# Side-chain preferences of a minibinder against a halobacterial output domain-containing protein

The target was a halobacterial output domain-containing protein from Alphaproteobacteria.

Target sequence: MYGITLECYDVPAAAEDEAARDITEAVRLHYPHEHNVSCTFVDGKLRLAAENDYDAQGLNLMDESSDNICAYVEPFDGHLKLVSVETLR

Starting minibinder sequence: SEVEEHIRELKIYISLLKSGVIDDEEYWRNAFLKVRGKIRELIKNGLFDPKDEESIKAKRLMQEFRRLYFNKYMRKYYREKRKRRRLQ

Predicted starting complex, target first:
Amino acid sequence: MYGITLECYDVPAAAEDEAARDITEAVRLHYPHEHNVSCTFVDGKLRLAAENDYDAQGLNLMDESSDNICAYVEPFDGHLKLVSVETLR
Amino acid sequence: SEVEEHIRELKIYISLLKSGVIDDEEYWRNAFLKVRGKIRELIKNGLFDPKDEESIKAKRLMQEFRRLYFNKYMRKYYREKRKRRRLQ
């Protein structure tokens, strides 16, 4: 099991908690295999985390979350960055 | 390589979408699903290396195409969905 943490930088202030909630709900709806999905607005960044059993490099979550960030963060000109991948029990 | 072919396809789609020659939502939805499916397949098969220059370029182009596609065809849908949720 992998715990993956992403951050999205340069997020407009208008994309605050509402966007974080919308992205969380959308990831859960569209990617039900992602577990413990959270997206929060922290220090001017969106921090998205999820758990799965196959994404050792965090690349699948990056691709999956990119759709929802593009959908709910307007305008979006920021970068999505992999913060960490942890192996969980 | 499959990553190089993916880059080539993305460059073609980006150029074509920007040109406005094809203004057909169904065409672009199918194109988007195809290229998103391809990058997911490359990741699954271990053919996408985040340290490799071509993989980095493919990721950048995929993100550019995603932004253009969402901006042109999907943005209105998500704005309306959010507006309806706010009214509940």
């Amino acid at each position: 099991m992998y715990g993956i943490t992403l951050e999205c930088y340069d997020v407009p202030a208008a994309a605050e908690d509402e966007a974080a909630r919308d992205i969380t709900e959308a990831v859960r709806l569209h990617y039900p295999h992602e577990h413990n999905v959270s997206c929060t607005f922290v220090d001017g960044k969106l921090r998205l985390a999820a758990e799965n059993d196959y994404d050792a490099q965090g690349l699948n979550l990056m691709d999956e979350s990119s759709d929802n960030i593009c959908a709910y963060v307007e305008p979006f000109d920021g970068h999505l960055k992999l913060v960490s991948v942890e192996t969980l029990r | 390589s499959e990553v190089e072919e993916h880059i080539r396809e993305l460059k073609i789609y980006i150029s074509l979408l920007k040109s406005g020659v094809i203004d057909d939502e169904e065409y672009w939805r199918n194109a988007f699903l195809k290229v998103r499916g391809k990058i997911r397949e490359l990741i699954k098969n271990g053919l996408f290396d985040p340290k490799d220059e071509e993989s980095i370029k493919a990721k950048r182009l995929m993100q550019e195409f995603r932004r253009l596609y969402f901006n042109k065809y999907m943005r209105k849908y998500y704005r309306e969905k959010r507006k309806r949720r706010r009214l509940q």

All structures and changes in binding described here were computed, and none was measured.

## The helical face opposite target residues Leu59 to Ala71

Trial 1 put phenylalanine in place of Gln63 and tyrosine in place of Arg86, both in the binder's third helix. Relative to the starting design, which served as the baseline, the variant was predicted to bind about the same. Gln63 had only grazed the target, whereas the new ring lay against target Ser66, Ile69, Cys70, Phe76, His79 and Leu80. The tyrosine made no lasting contact, and the arginine's salt bridge to target Glu18 was lost. The two effects may have cancelled, and neither mutation was kept.

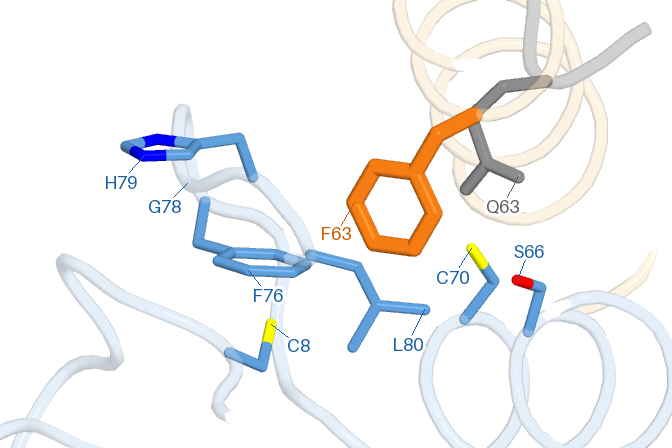
Phenylalanine (orange) in place of binder Gln63 (gray), with target residues in blue, including Ser66, Cys70, Phe76, His79 and Leu80. Dashes in these pictures mark polar contacts in a single prediction; the text counts only contacts that most of the models share.

In trial 2, aspartate in place of binder Arg66 seemed to diminish predicted affinity greatly. This third-helix arginine had formed salt bridges with target Asp63 and Asp67 while resting against target Ser66, Asp67 and Cys70. The variant could not be placed reliably on the target, plausibly because a negative charge now faced two carboxylates.

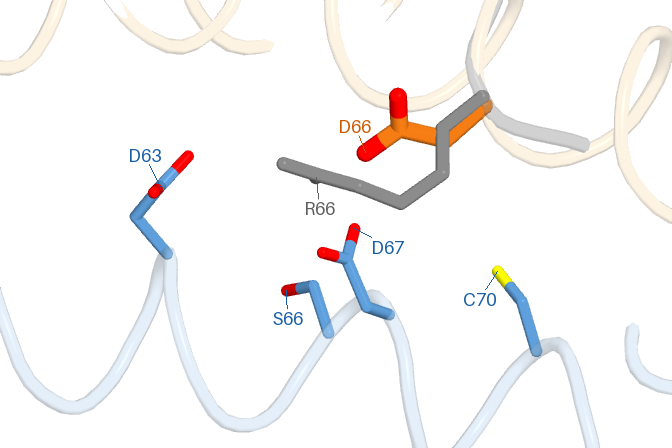
Aspartate in place of binder Arg66, laid onto the baseline pose beside target Asp63, Ser66, Asp67 and Cys70.

Computationally, the binder of trial 3, carrying aspartate in place of Ile43, bound unfavorably compared with the baseline. The isoleucine, in the second helix, had packed against target Leu59, and no dependable binding mode emerged without it. A charged group that is costly to strip of water was probably a poor partner for a leucine.

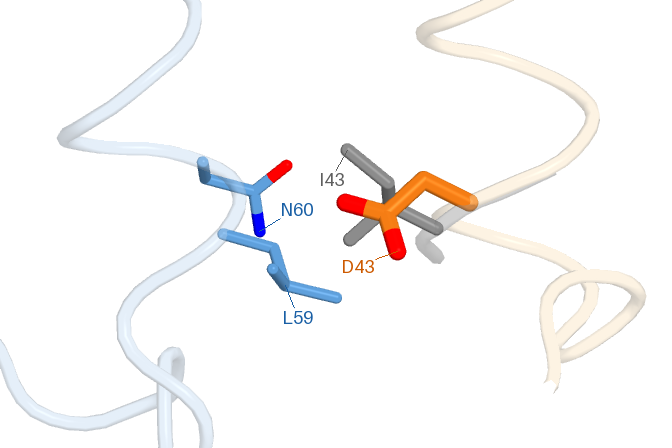
Aspartate in place of binder Ile43, near target Leu59 and Asn60.

The variant in trial 4 had tyrosine in place of Phe70 and glutamine in place of Arg75, both in the binder's third helix, and was computed to stabilize binding. Each residue preserved its predecessor's contacts. The tyrosine covered target Asp67, Cys70 and Ala71, while the glutamine hydrogen-bonded to the backbone of target Cys70 and Val73 and leaned on target Glu74.

Elsewhere, binder Pro50 gained contact with target Gln57, and binder Arg82 traded its links to target Asp22 and the Tyr72 backbone for a salt bridge with target Glu74. These shifts did not clearly explain the gain, and neither mutation could be credited alone. Both entered the new baseline.

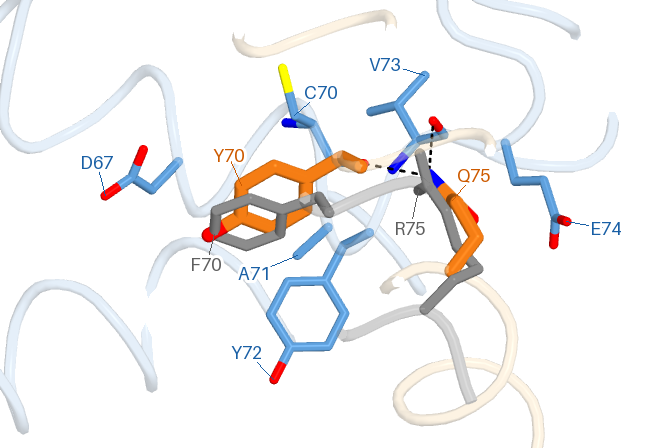
Tyrosine in place of binder Phe70 and glutamine in place of binder Arg75, with target Asp67 and Cys70 through Glu74.

Relative to this baseline, leucine in place of binder Tyr70 (trial 5) was predicted to bind far worse. The variant had no well-defined position on the target. Leucine is hydrophobic but smaller and branched, which suggested that the surface formed by target Asp67, Cys70 and Ala71 needed the broad, flat ring shared by phenylalanine and tyrosine.

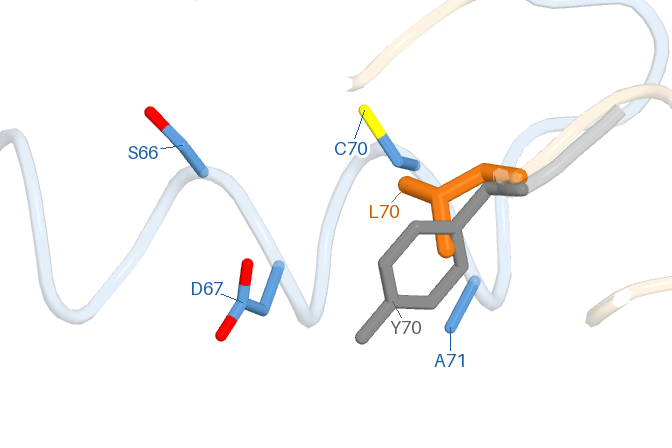
Leucine in place of binder Tyr70, laid onto the baseline pose beside target Ser66, Asp67, Cys70 and Ala71.

## The connecting loop and flanking helical positions

In trial 6, glutamate in place of binder Pro50 and phenylalanine in place of binder Tyr78 seemed to leave predicted affinity intact. In the loop, the proline's packing against target Gln57 and Leu59 gave way to a backbone hydrogen bond with that glutamine. In the third helix, phenylalanine met target Ala71 and Tyr72 as tyrosine had, so the hydroxyl appeared dispensable. The baseline was unchanged.

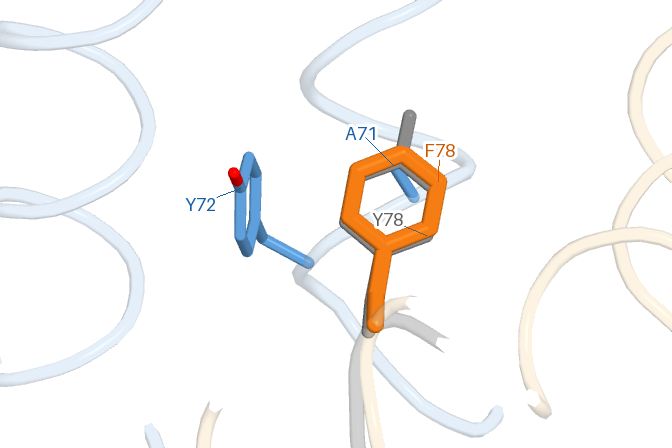
Phenylalanine in place of binder Tyr78, with target Ala71 and Tyr72.

In the calculations for trial 7, a binder with lysine in place of Pro50 and tyrosine in place of Arg67 bound less favorably than the baseline. The lysine made the same exchange of contacts as the glutamate before it. Binder Arg67, in the third helix, had lain against target Phe76 and Asp77 and formed a salt bridge with the latter, but the tyrosine only brushed target Cys70 and Phe76. Binder Arg85 also came close to the like charge of target Arg21. The lost salt bridge was a plausible cause, although the mutations were not separated.

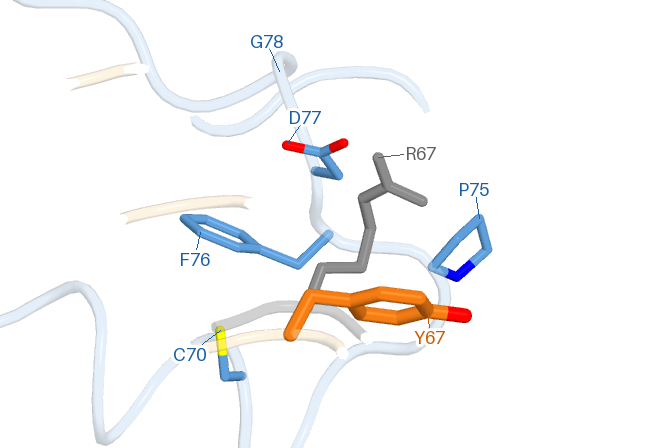
Tyrosine in place of binder Arg67, with target Cys70 and Pro75 through Gly78.

The mutation in trial 8 was asparagine in place of Phe32, in the binder's second helix, and the computed verdict was strongly destabilizing for binding. No reliable complex was obtained. The ring had made only marginal contact with target Asp67 in the baseline, so the contacts did not explain so large a loss. It may have supported the binder's own fold.

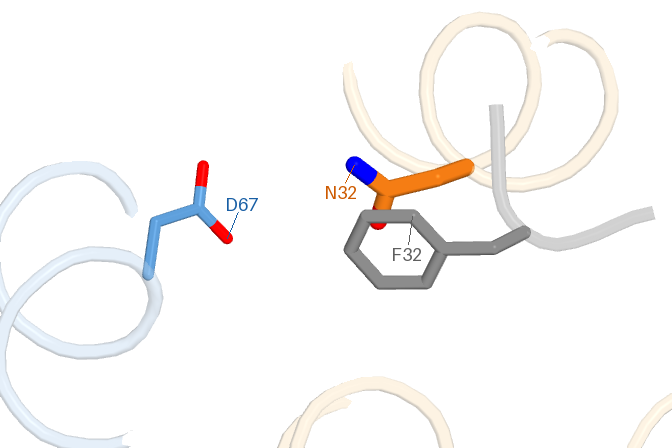
Asparagine in place of binder Phe32, near target Asp67.

Trial 9 put glutamate in place of binder Arg29, earlier in the same helix, and the variant was expected to bind much as the baseline did. Neither side chain engaged the target consistently, which probably explained why the charge could be reversed. The mutation was not retained.

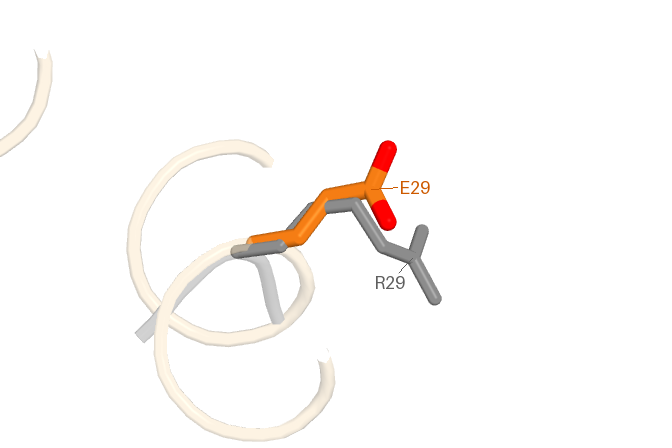
Glutamate in place of binder Arg29, with no target residue close enough to be drawn.

## The region around target Asp63 and Asp67

Asparagine in place of binder Arg66, in trial 10, appeared to lower modelled affinity. The shorter, neutral side chain hydrogen-bonded to target Ser66 but gave up the salt bridges to target Asp63 and Asp67. New contacts from binder Gln63 to target Leu80, and from binder Arg67 to the backbone of target Gly78, apparently did not compensate.

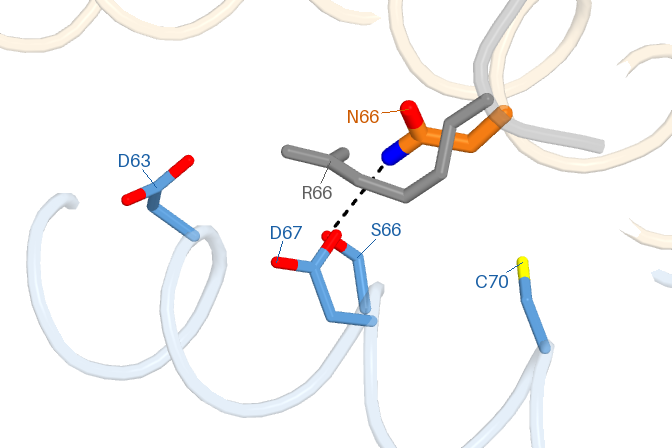
Asparagine in place of binder Arg66, with target Asp63, Ser66, Asp67 and Cys70.

Computationally, the binder carrying glutamate in place of Arg66 (trial 11) bound very unfavorably compared with the baseline. As with aspartate, no credible arrangement on the target was found. The order at this position, arginine ahead of a neutral amide and the amide ahead of either acid, was consistent with the target's paired aspartates attracting a positive charge and repelling a negative one.

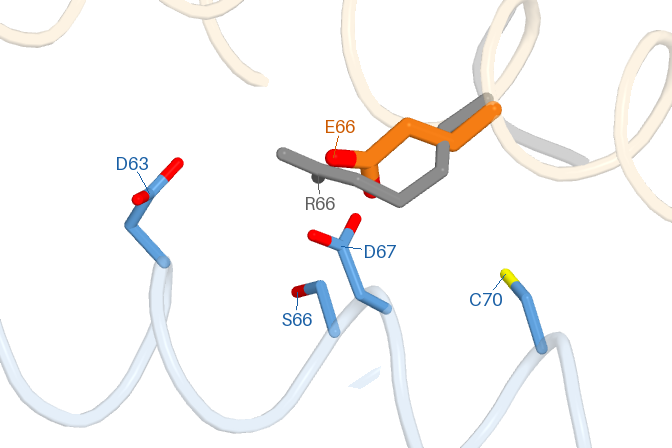
Glutamate in place of binder Arg66, laid onto the baseline pose beside target Asp63, Ser66, Asp67 and Cys70.

Trial 12 combined valine in place of binder Ile39 with glutamate in place of binder Tyr70, a change predicted to be strongly destabilizing for binding. The complex was too uncertain for new contacts to be assigned. The second-helix isoleucine had scarcely reached target Asp63, so replacing the tyrosine ring with an acid beside target Asp67 seemed the likelier cause, though the valine could have contributed.

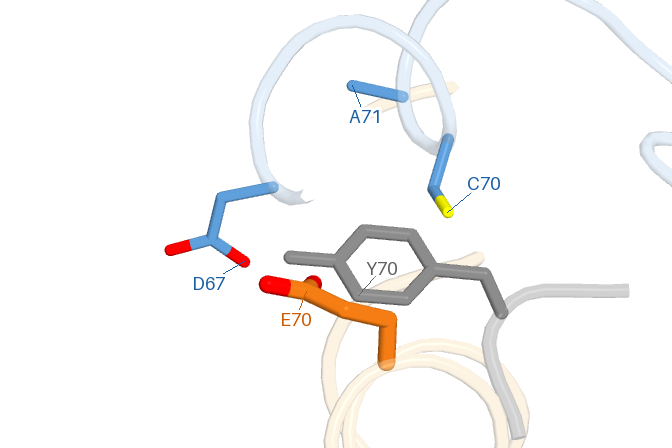
Glutamate in place of binder Tyr70, with target Asp67, Cys70 and Ala71.

With histidine in place of both Phe32 and Arg67, the binder of trial 13 was predicted to bind far worse than the baseline. It lacked a dependable binding mode. Histidine is more polar than phenylalanine and, unlike arginine, mostly uncharged at neutral pH. It may therefore have suited neither the site near target Asp67 nor the pairing with target Asp77.

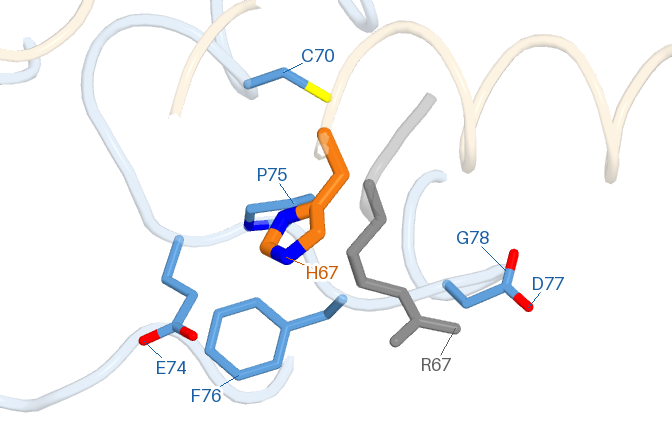
Histidine in place of binder Arg67, with target Cys70 and Glu74 through Gly78.

In trial 14, serine in place of binder Arg66 and threonine in place of binder Tyr70 seemed to reduce predicted affinity sharply. The original residues, one helical turn apart, had both covered target Asp67 and Cys70. The variant could not be positioned with confidence, and its short side chains presumably supplied neither the charge nor the packing surface.

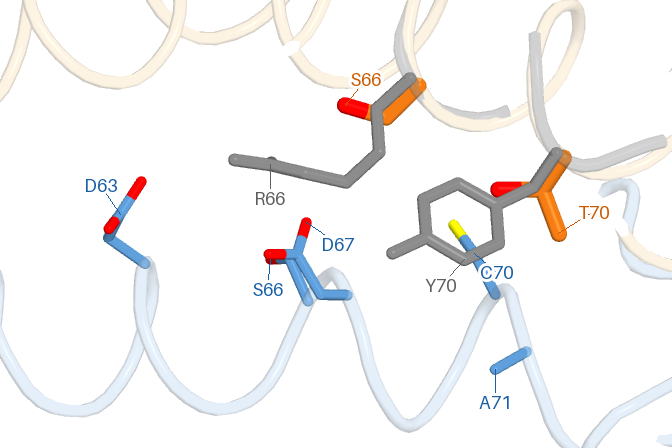
Serine in place of binder Arg66 and threonine in place of binder Tyr70, laid onto the baseline pose beside target Asp63, Ser66, Asp67, Cys70 and Ala71.

As modelled in trial 15, the binder carrying glutamate in place of Lys76 bound comparably to the baseline. Neither residue at this third-helix position held a steady contact with the target. Elsewhere, binder Gln63 gained contact with target Phe76 and binder Arg82 with target Ala71 and Tyr72, while binder Arg85 lost its salt bridge to target Glu18. The mutation was not carried forward.

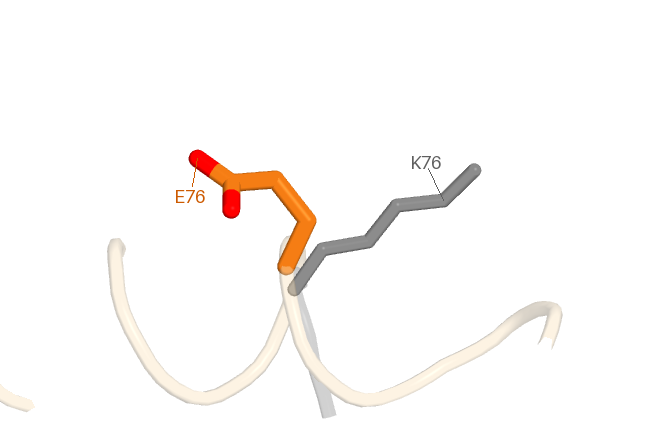
Glutamate in place of binder Lys76, with no target residue near enough to be shown.

The variant in trial 16 had tryptophan in place of binder Arg40 and histidine in place of binder Tyr70, and was computed to destabilize binding severely. From the second helix, the arginine had hydrogen-bonded to target Tyr31 and formed a salt bridge with target Asp63. No trustworthy complex resulted. The lost charge, the bulk of tryptophan or the smaller, more polar ring of histidine could each have been responsible.

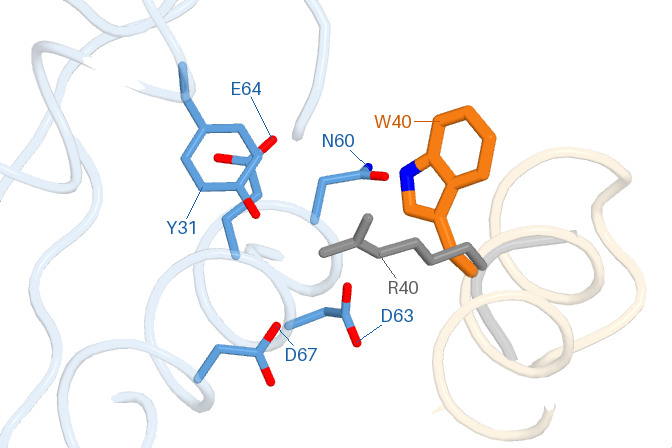
Tryptophan in place of binder Arg40, laid onto the baseline pose beside target Tyr31, Asn60, Asp63, Glu64 and Asp67.

## The rim of the interface

Relative to the baseline, leucine in place of binder Lys59 (trial 17) was predicted to bind better. The lysine, in the third helix, had rested on target Met62, whereas the leucine only skimmed the target's Leu59, against which binder Phe48 no longer packed. The contacts thus did not account for the gain, although a nonpolar residue may have been better suited to these hydrophobic neighbors. The variant became the baseline.

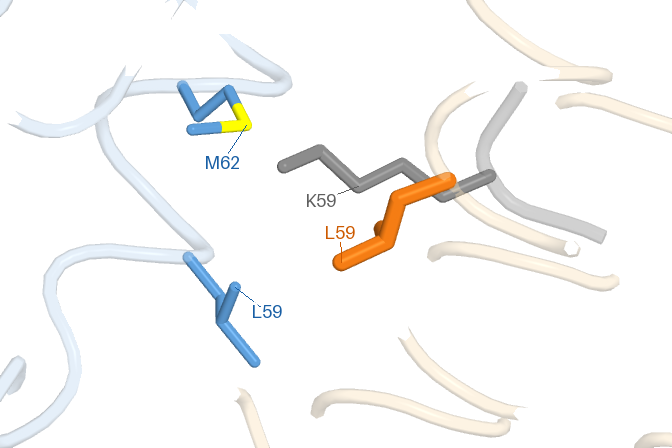
Leucine in place of binder Lys59, with target Leu59 and Met62.

In trial 18, lysine in place of binder Arg36 and histidine in place of binder Arg67 seemed to diminish computed affinity. The lysine preserved the second helix's salt bridge to target Asp67. The histidine lay against target Phe76 and hydrogen-bonded to its backbone, but lost the pairing with target Asp77. Every variant lacking binder Arg67 had now fared worse, which pointed to a role for that salt bridge, though each carried a second mutation.

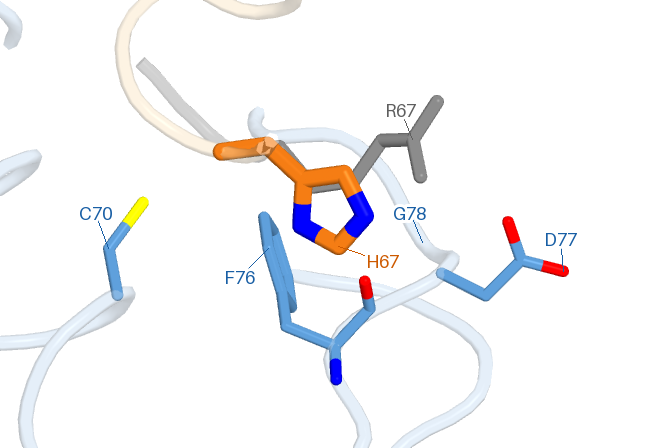
Histidine in place of binder Arg67, with target Cys70, Phe76, Asp77 and Gly78.

Computationally, the binder of trial 19, with leucine in place of Phe48 and glutamate in place of Lys81, bound favorably compared with the baseline. Before and after, the loop residue at position 48 made only glancing contact with target Gln57 and Leu59, as did third-helix position 81 with target Tyr72. The contacts offered no explanation and singled out neither mutation. Both were kept.

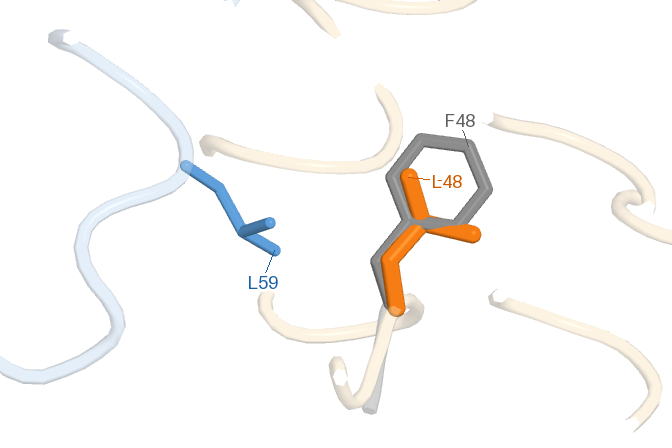
Leucine in place of binder Phe48, near target Leu59.

## The interface as a whole

The design from trial 19 was the best overall and was predicted, with a confidently modelled interface, to bind far better than the starting design. It differed from that binder in carrying Leu48, Leu59, Tyr70, Gln75 and Glu81.

Final sequence: SEVEEHIRELKIYISLLKSGVIDDEEYWRNAFLKVRGKIRELIKNGLLDPKDEESIKALRLMQEFRRLYYNKYMQKYYREERKRRRLQ

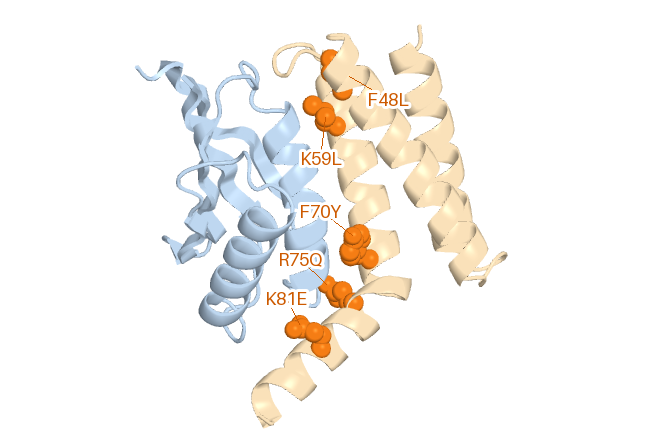
The final complex, with the target in pale blue, the binder in pale orange and the side chains that differ from the start as orange spheres.

The predictions favored a binder that met this acidic surface with positive charge. At the center, binder Arg66 bridged target Asp63 and Asp67, alongside binder Arg40 and Arg36. Further out, binder Arg67 paired with target Asp77, binder Arg79 and Arg82 with target Glu74, and binder Arg85 and Arg86 with the target's Glu18 and Asp22 patch. Of these arginines, only Arg66 was tested alone.

Among the charges, the predictions favored tyrosine or phenylalanine at binder position 70, over target Cys70 and Ala71, together with a hydrophobic residue at binder position 43 against target Leu59 and phenylalanine at binder position 32. Either tyrosine or phenylalanine appeared to serve at binder position 78, and either glutamine or arginine at position 75 reached the target's backbone.

The predictions disfavored the uncharged and especially the acidic residues tried at binder position 66, smaller side chains at position 70, polar or charged ones at positions 32 and 43 and, less certainly, the loss of Arg67. New acidic residues were tolerated only in the loop or where the binder made little or no contact with the target.